Q: The target is a nucleotidyltransferase domain-containing protein from Caldicellulosiruptor, possibly just one domain of it.

Target sequence: MIDLELVKSIIIQNLKNLGINVQDVYIFGSRSRSDFSEESDYDIFTVIDDYNGYNKKQLWWTLYKSLHEEFPCIAFDILIRTVKEFEIEKQVVNTLSHEVFIEGKKI

The starting design is a 67-residue minibinder: QKEKKYKILRVKFKGNDVFFLIDDDFDLVIFFSIGKSKVSRREIIRLFLKIRKIYMRLLFYLEYYNQ

Here is the predicted structure of the unmutated complex.
């Protein structure tokens, strides 16, 4: 299990550099459950205040690059939603935010 | 400041389900057909997300290591 506090700090700092405040960071999928292996991906869900004019691809690339540079042998899955989107979507069955709401762990 | 979302569409074709993931942010459409077996919507979403992350990872490596 990699250092999740470092993962969170990297995410917060890189988004802060873009003028974006992080509300919460979750892990989900097998890493939030006890059925993971050392080769399992880290599924990271980041809740932010606002896109601040960036699209999701720009933010995804920023986060993936910074995490890859720190953990080059770890596979990440990076997902980003605003607080507004997350609050609406977590109540809708069969959305990603709903799965994070049910089984995600805040880090 | 336009909101960007992905969509999952389900279409019946000759008794099979055909699923489409549309991701406007990455100009990506993924589709596949599941035979006549029932598969939960949750399982479908997880499969789409797995395919999407592999694709996005490939794009990252191609750009990052070709600079």
């Amino acid at each position: 299990m990699i250092d999740l506090e470092l993962v969170k700090s990297i995410i917060i700092q890189n988004l802060k550099n873009l003028g974006i405040n992080v509300q919460d960071v979750y892990i989900f999928g097998s890493r939030s459950r006890s059925d993971f292996s050392e080769e399992s991906d880290y599924d990271i869900f980041t809740v932010i205040d606002d896109y601040n004019g960036y699209n999701k691809k720009q933010l995804w690339w920023t986060l993936y690059k910074s995490l890859h540079e720190e953990f080059p042998c770890i596979a990440f899955d990076i997902l980003i939603r605003t607080v507004k989107e997350f609050e609406i979507e977590k109540q809708v069955v069969n959305t990603l935010s709903h799965e994070v709401f049910i089984e995600g762990k805040k880090i | 400041q336009k909101e960007k979302k992905y969509k999952i569409l389900r279409v019946k074709f000759k008794g099979n389900d055909v699923f489409f993931l549309i991701d406007d942010d990455f100009d990506l459409v993924i589709f596949f057909s599941i035979g006549k077996s029932k598969v939960s919507r949750r399982e479908i979403i997880r499969l789409f997300l797995k395919i999407r992350k592999i694709y996005m990872r490939l794009l990252f490596y191609l750009e990052y290591y070709n600079q």

How does it sit on the target?

A: The predictions give it no reliable placement. All structures and binding outcomes here are computed, and none has been measured. Each variant is compared with the parent sequence, the best design so far, and replaces it only if predicted to bind better. Residues are the binder's unless marked as the target's.

Q: Take E3K in a loop, I22V in the second strand, and M56K and E63R in the helix. The old residues have no contacts to go on. Do these edits help or hurt?

A: They help greatly, by prediction, and this becomes the parent sequence. The binder now settles into place, with K56 against target W60 and R63 against target W61, while K3 and V22 make no lasting contact. Long, positively charged side chains may suit those tryptophan rings, though no edit is tested alone.

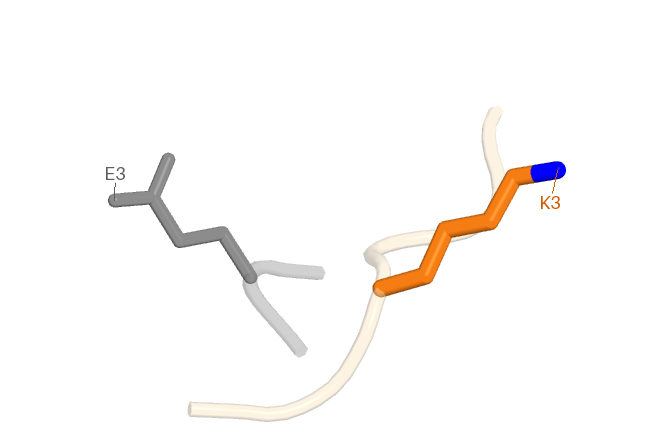
E3K, with the old side chain gray and the new one orange; target residues would be blue, but none is close enough to draw. Here and below, any dashes link polar atoms that lie close in one sampled model; the description keeps to bonds found in a majority of the models.

Q: Loop residue L28 rests on target L96. In the helix, R52 forms a salt bridge with target D77, hydrogen-bonds to target I78's backbone and lies against target L79, while R57 touches target A75. Sort L28V, R52F and R57F into one of three bins: stronger binder, weaker binder, or no change.

A: A weaker binder, as modelled. The pose shifts, with F52 on target W60 and F57 on target W61 and Y64. V28 keeps target L96 and adds a backbone hydrogen bond to target R81. However, K53 loses its salt bridge to target D43, and ring contacts probably cannot replace both charge pairs.

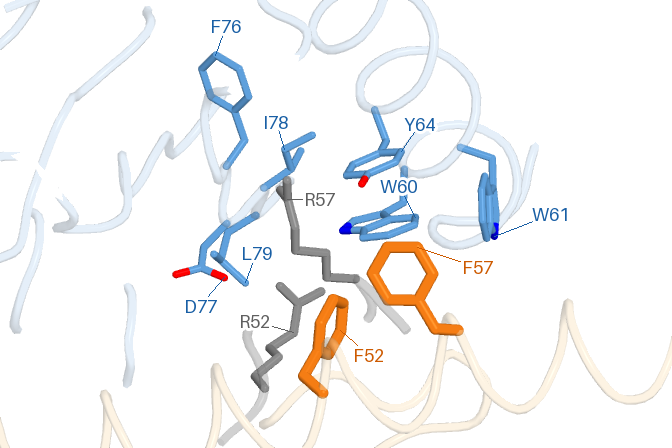
R52F and R57F near target W60, W61, Y64 and D77.

Q: Helix residue R42 pairs with target E103, while F13 in the first strand and I51 in the helix have no steady contacts. How would you describe the impact of F13Y, R42W and I51Y on binding?

A: Positive, the predictions say, so all three enter the parent sequence. W42 lies against target G29, R33 and E99, and Y64 gains contact with target E69. Neither new tyrosine holds the target. The broad tryptophan ring may fit this patch well, but its share of the gain is unknown.

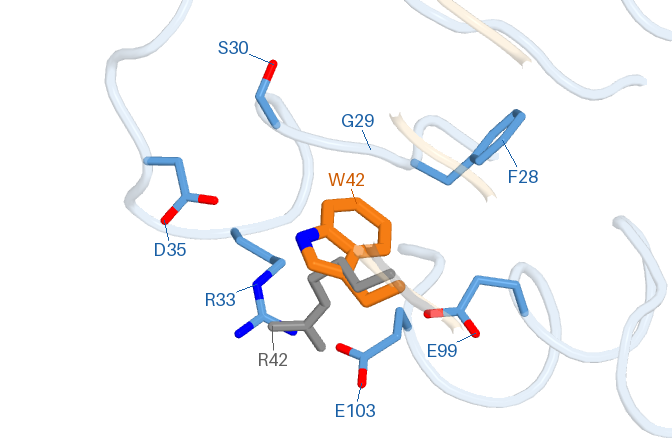
R42W with target G29, R33, E99 and E103.

Q: Loop residue D27 forms salt bridges with target K56 and R81. In the helix, I45 meets target L96 and E99, R46 grazes target S37, and Y65 hydrogen-bonds to target H68. Do D27M, I45Y, R46W and Y65N help or hurt?

A: They hurt predicted binding badly, leaving no reliable pose. Methionine cannot pair with the two positive residues, and tyrosine may be too bulky at position 45.

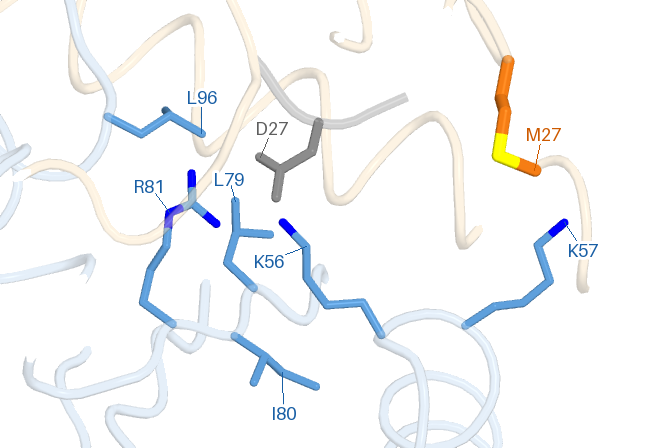
D27M overlaid on the parent's pose, near target K56 and R81.

Q: W42 covers target G29, R33 and E99, and F48 brushes target L96. K53 pairs with target D43 and lies along target A75 to D77, while R63 touches target W61. Which bin fits W42R, F48Y, K53R and R63K: stronger, weaker or no change?

A: Essentially no predicted change, so the parent sequence stays. R42 regains target E103, R53 pairs with target D41 and D43, K63 keeps target W61, and Y48 only skims the surface. These conservative swaps seem to preserve the needed chemistry, and tryptophan appears not to be essential at position 42.

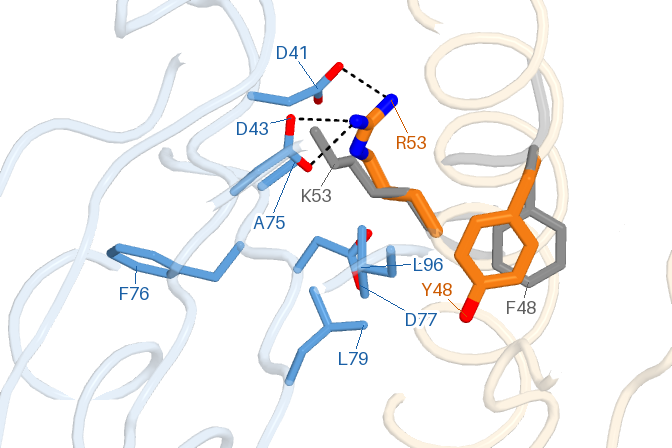
K53R and F48Y near target D41, D43, L79 and L96.

Q: Consider W42F, L49F, R57L and Y64N. Besides W42's patch, these involve L49 on target F28 and L96, and R57 grazing target Y64 and A75. The binder's Y64 contacts target W61, K65, H68 and E69, hydrogen-bonding to the last. What is the impact?

A: Strongly negative, most likely, as no dependable pose is predicted. Asparagine offers little of tyrosine's broad surface, and phenylalanine may crowd leucine's place.

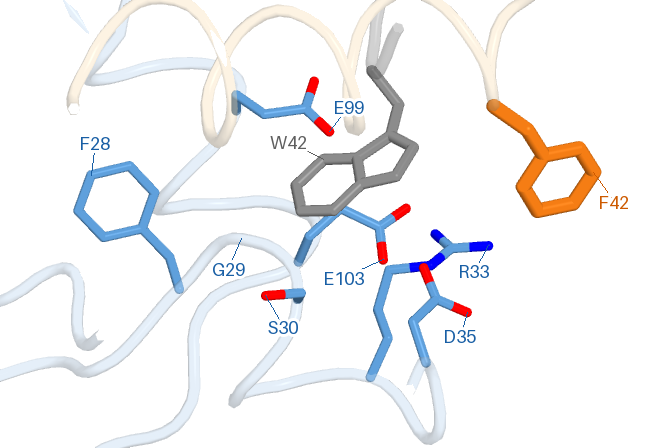
W42F overlaid on the parent's pose, near target G29, R33 and E99.

Q: K50 has no steady partner, R52 and K53 pair with target D77 and D43, and R57 hardly reaches the target. Do K50D, R52K, K53I and R57F help or hurt?

A: They are predicted to hurt severely, and the placement becomes uncertain. These edits strip positive charge from a stretch facing target aspartates. Lysine at position 52 keeps the charge but may not reproduce arginine's hydrogen bonding.

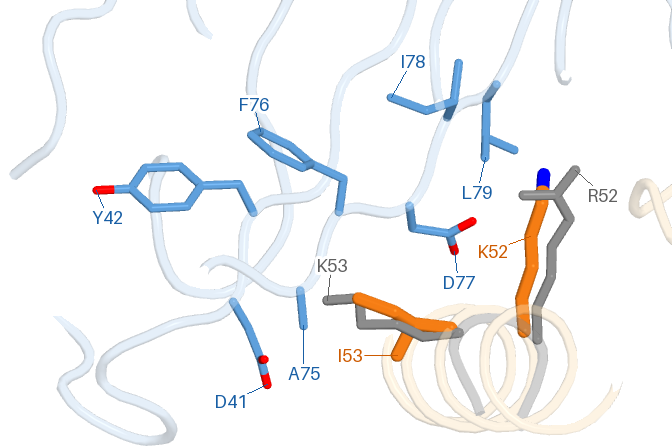
K53I and R52K overlaid on the parent's pose, near target D41, D77 and I78.

Q: F60 sits against target W61, Y64, K65 and H68, beside the binder's Y64. W42 covers target G29, R33 and E99, and L49 meets target F28 and L96. Sort W42Y, L49N, F60M and Y64E: stronger, weaker or no change?

A: A far weaker binder by prediction, with no settled pose. Two rings leave the target's aromatic helix face, and a polar asparagine enters a greasy spot. Either change could be costly.

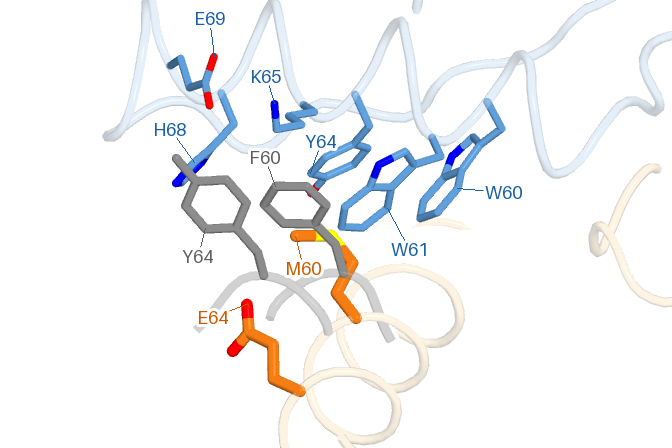
F60M and Y64E overlaid on the parent's pose, near target W61, Y64, K65 and H68.

Q: Loop residue D25 skims target K56 and K57, L28 touches target L96, helix residue R41 rests on target N94, and R52 pairs with target D77. How would you describe the impact of D25Q, L28F, R41H and R52I?

A: Very negative in the predictions, which cannot place the binder reliably. Isoleucine can supply neither R52's salt bridge nor its side-chain hydrogen bond, a plausible cause among the four.

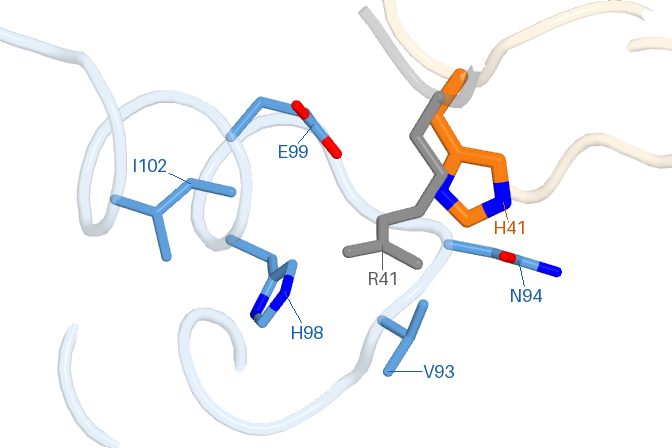
R41H near target V93, N94, H98 and E99.

Q: L49 contacts target F28 and L96, K56 lies on target W60, and Y65 hydrogen-bonds to target H68. Do L49H, K56M and Y65L help or hurt?

A: They hurt a great deal, as computed. H49 keeps both contacts and adds target L79, and M56 still meets target W60. L65 lets go, however, and F60 and Y61 also lose target H68, suggesting that this end of the helix loosens.

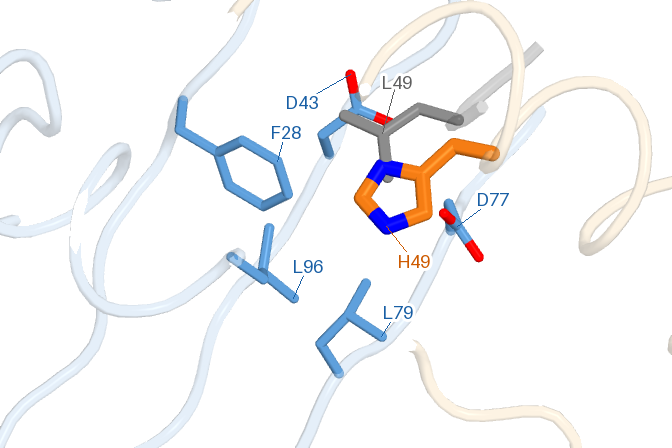
L49H among target F28, L79 and L96.

Q: I30, in the third strand, touches target N94 and T95. R52 holds target D77, I78 and L79, and R63 touches target W61. Which bin fits I30F, R52Y and R63L?

A: A much weaker predicted binder. F30 keeps only target N94, and L63 stays on target W61. Y52 retains the hydrogen bond to target I78's backbone, but the salt bridges to target D77 and, from K53, to target D43 disappear. Hydrogen bonding without the charge seems insufficient.

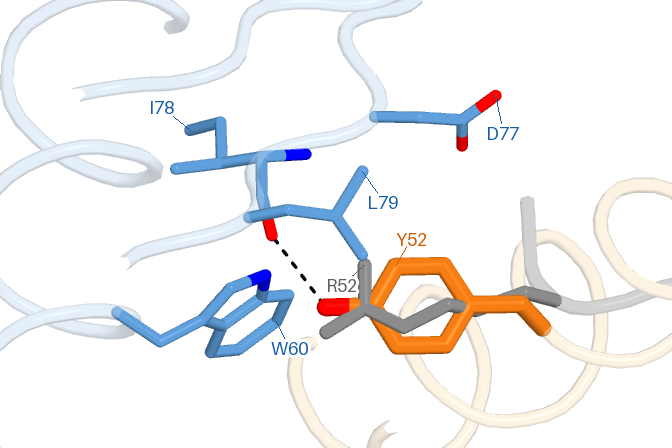
R52Y beside target D77, I78 and L79.

Q: I30 touches target N94 and T95, its strand neighbor F31 makes backbone hydrogen bonds with target N94, and Y64 spans target W61, K65, H68 and E69. What impact do I30E, F31K and Y64G have?

A: A heavily negative one is expected, and no trustworthy pose emerges. Glycine removes the whole ring and tends to destabilize helices, while two charges replacing hydrophobic residues may unsettle the strand.

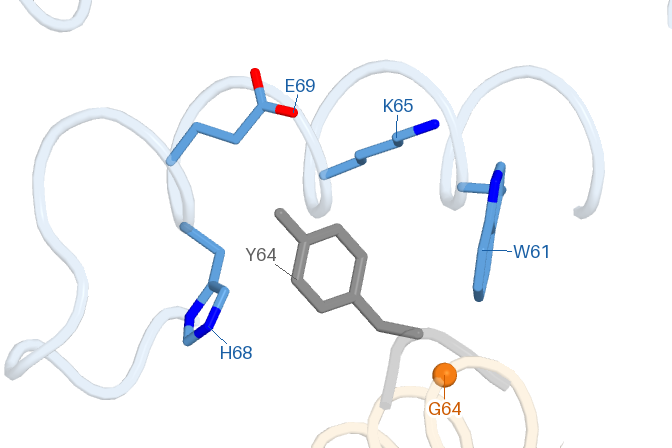
Y64G facing target W61, K65, H68 and E69.

Q: Loop residue K4 sits near the like-charged target K56, D25 grazes target K56 and K57, and R52 pairs with target D77. Do K4A, D25R and R52Q help or hurt?

A: They hurt sharply in the predictions, and the binder has no clear placement. Any relief from removing K4's charge is probably outweighed by putting arginine near the target's lysines and neutralizing position 52.

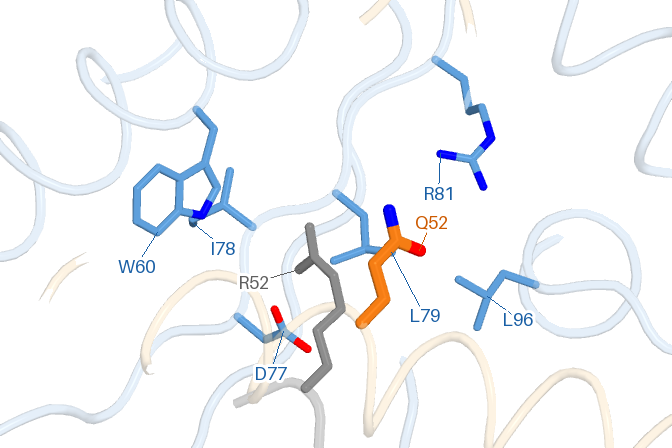
R52Q overlaid on the parent's pose, near target D77, I78 and L79.

Q: F31 bonds to target N94, F60 contacts target W61, Y64, K65 and H68, R63 touches target W61, and Y65 bonds to target H68. Sort F31L, F60L, R63K and Y65F: stronger, weaker or no change?

A: Far weaker, as modelled. L31 preserves the backbone bonds, but L60 reaches only target W60, W61 and Y64, while K63 and F65 have no steady contact. Y61 loses target H68 too. F60's ring and Y65's hydroxyl may help hold that histidine.

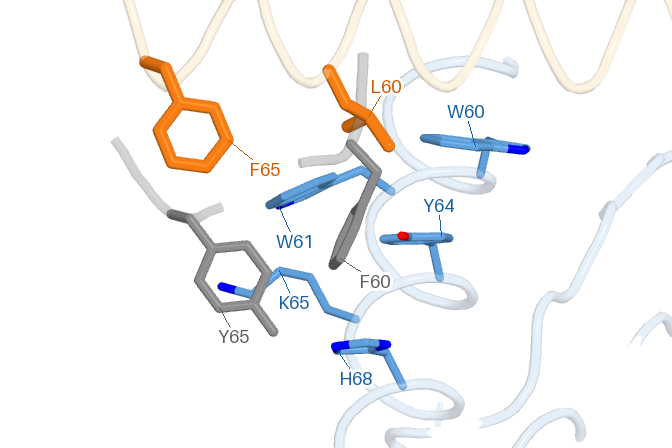
F60L and Y65F near target W60, W61, Y64 and H68.

Q: D23, in the second strand, pairs with target K56. F31 bonds to target N94, and F60 and Y64 share target W61, K65 and H68. How would you describe the impact of D23Y, F31L, F60Y and Y64E?

A: Strongly negative, most likely, with no convincing pose predicted. Tyrosine at position 23 cannot form the salt bridge, and glutamate at position 64 trades a ring for a charge that may repel target E69.

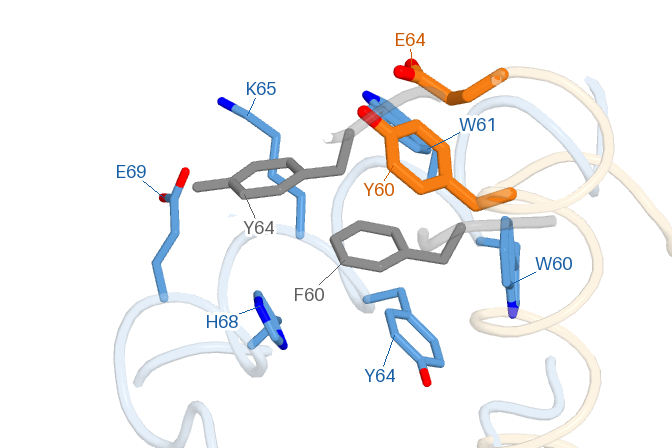
F60Y and Y64E overlaid on the parent's pose, near target W61, H68 and E69.

Q: R41 rests on target N94, F48 brushes target L96, K53 pairs with target D43, and F60 lies on the target's aromatic helix face. Do R41N, F48L, K53I and F60V help or hurt?

A: They hurt predicted binding greatly, and the pose is no longer dependable. Isoleucine forfeits the charge pair and valine covers less surface than phenylalanine. Both also favor helices less than the residues they replace.

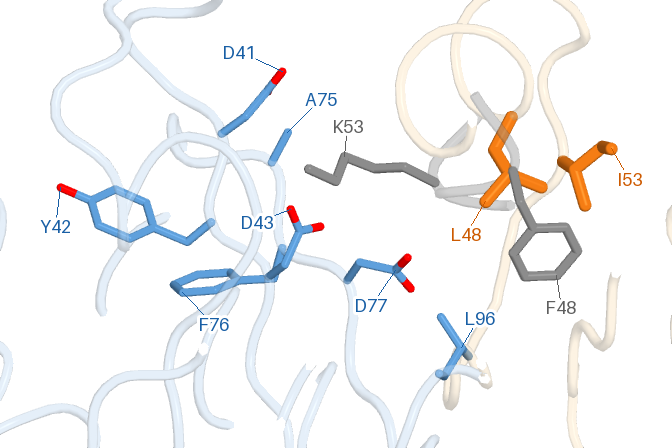
K53I and F48L overlaid on the parent's pose, near target D43, D77 and L96.

Q: F31 bonds to target N94, F48 only just reaches target L96, and R63 touches target W61. Which bin fits F31L, F48Q and R63Q?

A: A far weaker binder, by prediction. Q48 contacts target L96 and Q63 keeps target W61, but L31 and R41 both lose target N94. Leucine kept those backbone bonds in an earlier variant, so F31L alone does not explain their loss.

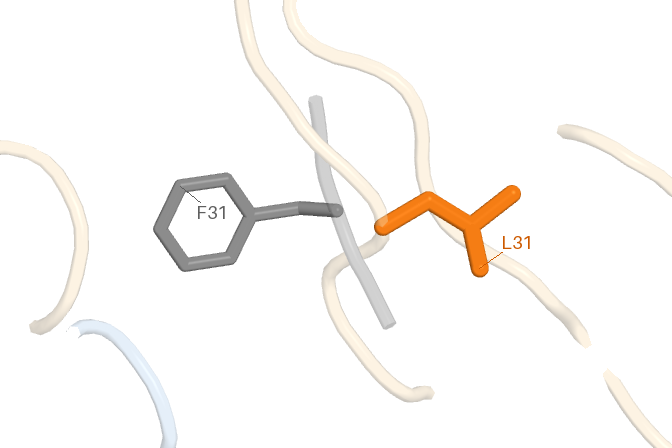
F31L with the old binder laid onto the new pose, and no target residue close enough to draw.

Q: K4 is near target K56, R46 and F48 lightly touch target S37 and L96 respectively, and L49 sits against target F28 and L96. What is the impact of K4E, R46E, F48V and L49A?

A: Very negative, as computed, with no reliable placement. Glutamate at position 4 might suit target K56, but alanine probably leaves a hydrophobic gap, and E46 brings negative charge toward an acidic region of the target.

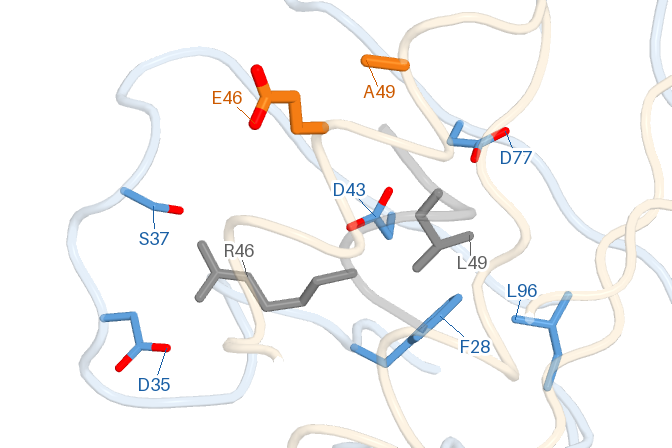
L49A and R46E overlaid on the parent's pose, near target F28, D35, S37 and L96.

Q: F31 and R41 both contact target N94, R52 pairs with target D77, and R63 touches target W61. Do F31Y, R41Q, R52E and R63T help or hurt?

A: They hurt severely, the predictions say. Y31 adds a hydrogen bond to target N94, Q41 bonds to target N94, H98 and E99, and T63 keeps target W61. But E52 puts a negative charge beside target D77, and repulsion in place of a salt bridge likely outweighs those gains.

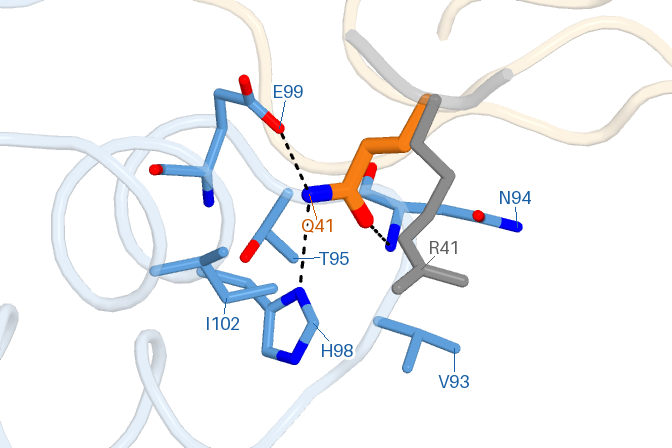
R41Q with target N94, H98 and E99.

Q: Which design comes out best overall?

A: The one carrying E3K, F13Y, I22V, R42W, I51Y, M56K and E63R. It has a confidently modelled interface and is predicted to bind far better than the start.

Final sequence: QKKKKYKILRVKYKGNDVFFLVDDDFDLVIFFSIGKSKVSRWEIIRLFLKYRKIYKRLLFYLRYYNQ

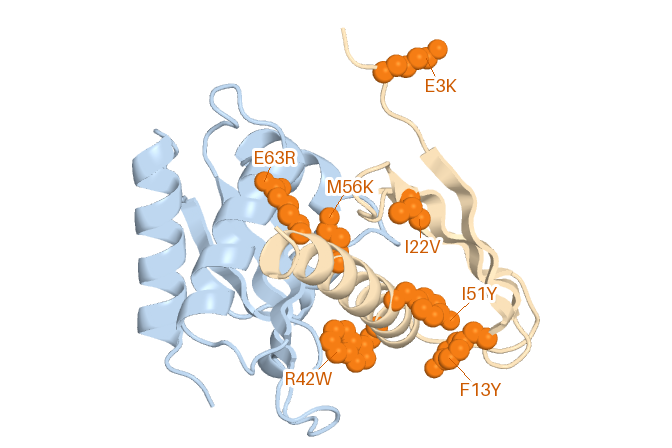
The final complex, with the target pale blue, the binder pale orange and side chains that differ from the start as orange spheres.

Q: What does this target want from a binder?

A: The predictions favor a long helix with distinct chemistry along its length, although grouped edits leave individual roles uncertain. In the middle, they favor arginine at position 52 and lysine or arginine at 53, facing target D77 and D43. Earlier in the helix, I45 and L49 supply moderately sized hydrophobic side chains around target L96 and F28, while position 42 accommodates tryptophan or arginine.

Toward the helix's end, they favor long positive side chains at 56 and 63 against target W60 and W61, with aromatic F60, Y61, Y64 and Y65 around target H68. Outside the helix, acidic D23 and D27 meet target K56, with D27 also reaching target R81, and I30 and F31 hold the loop at target N94.

The changes to avoid are neutralizing or reversing the charge at position 52, removing the positive charge at 53, shrinking the aromatic cluster and replacing L49. Extra contacts elsewhere do not make up for such changes in these predictions.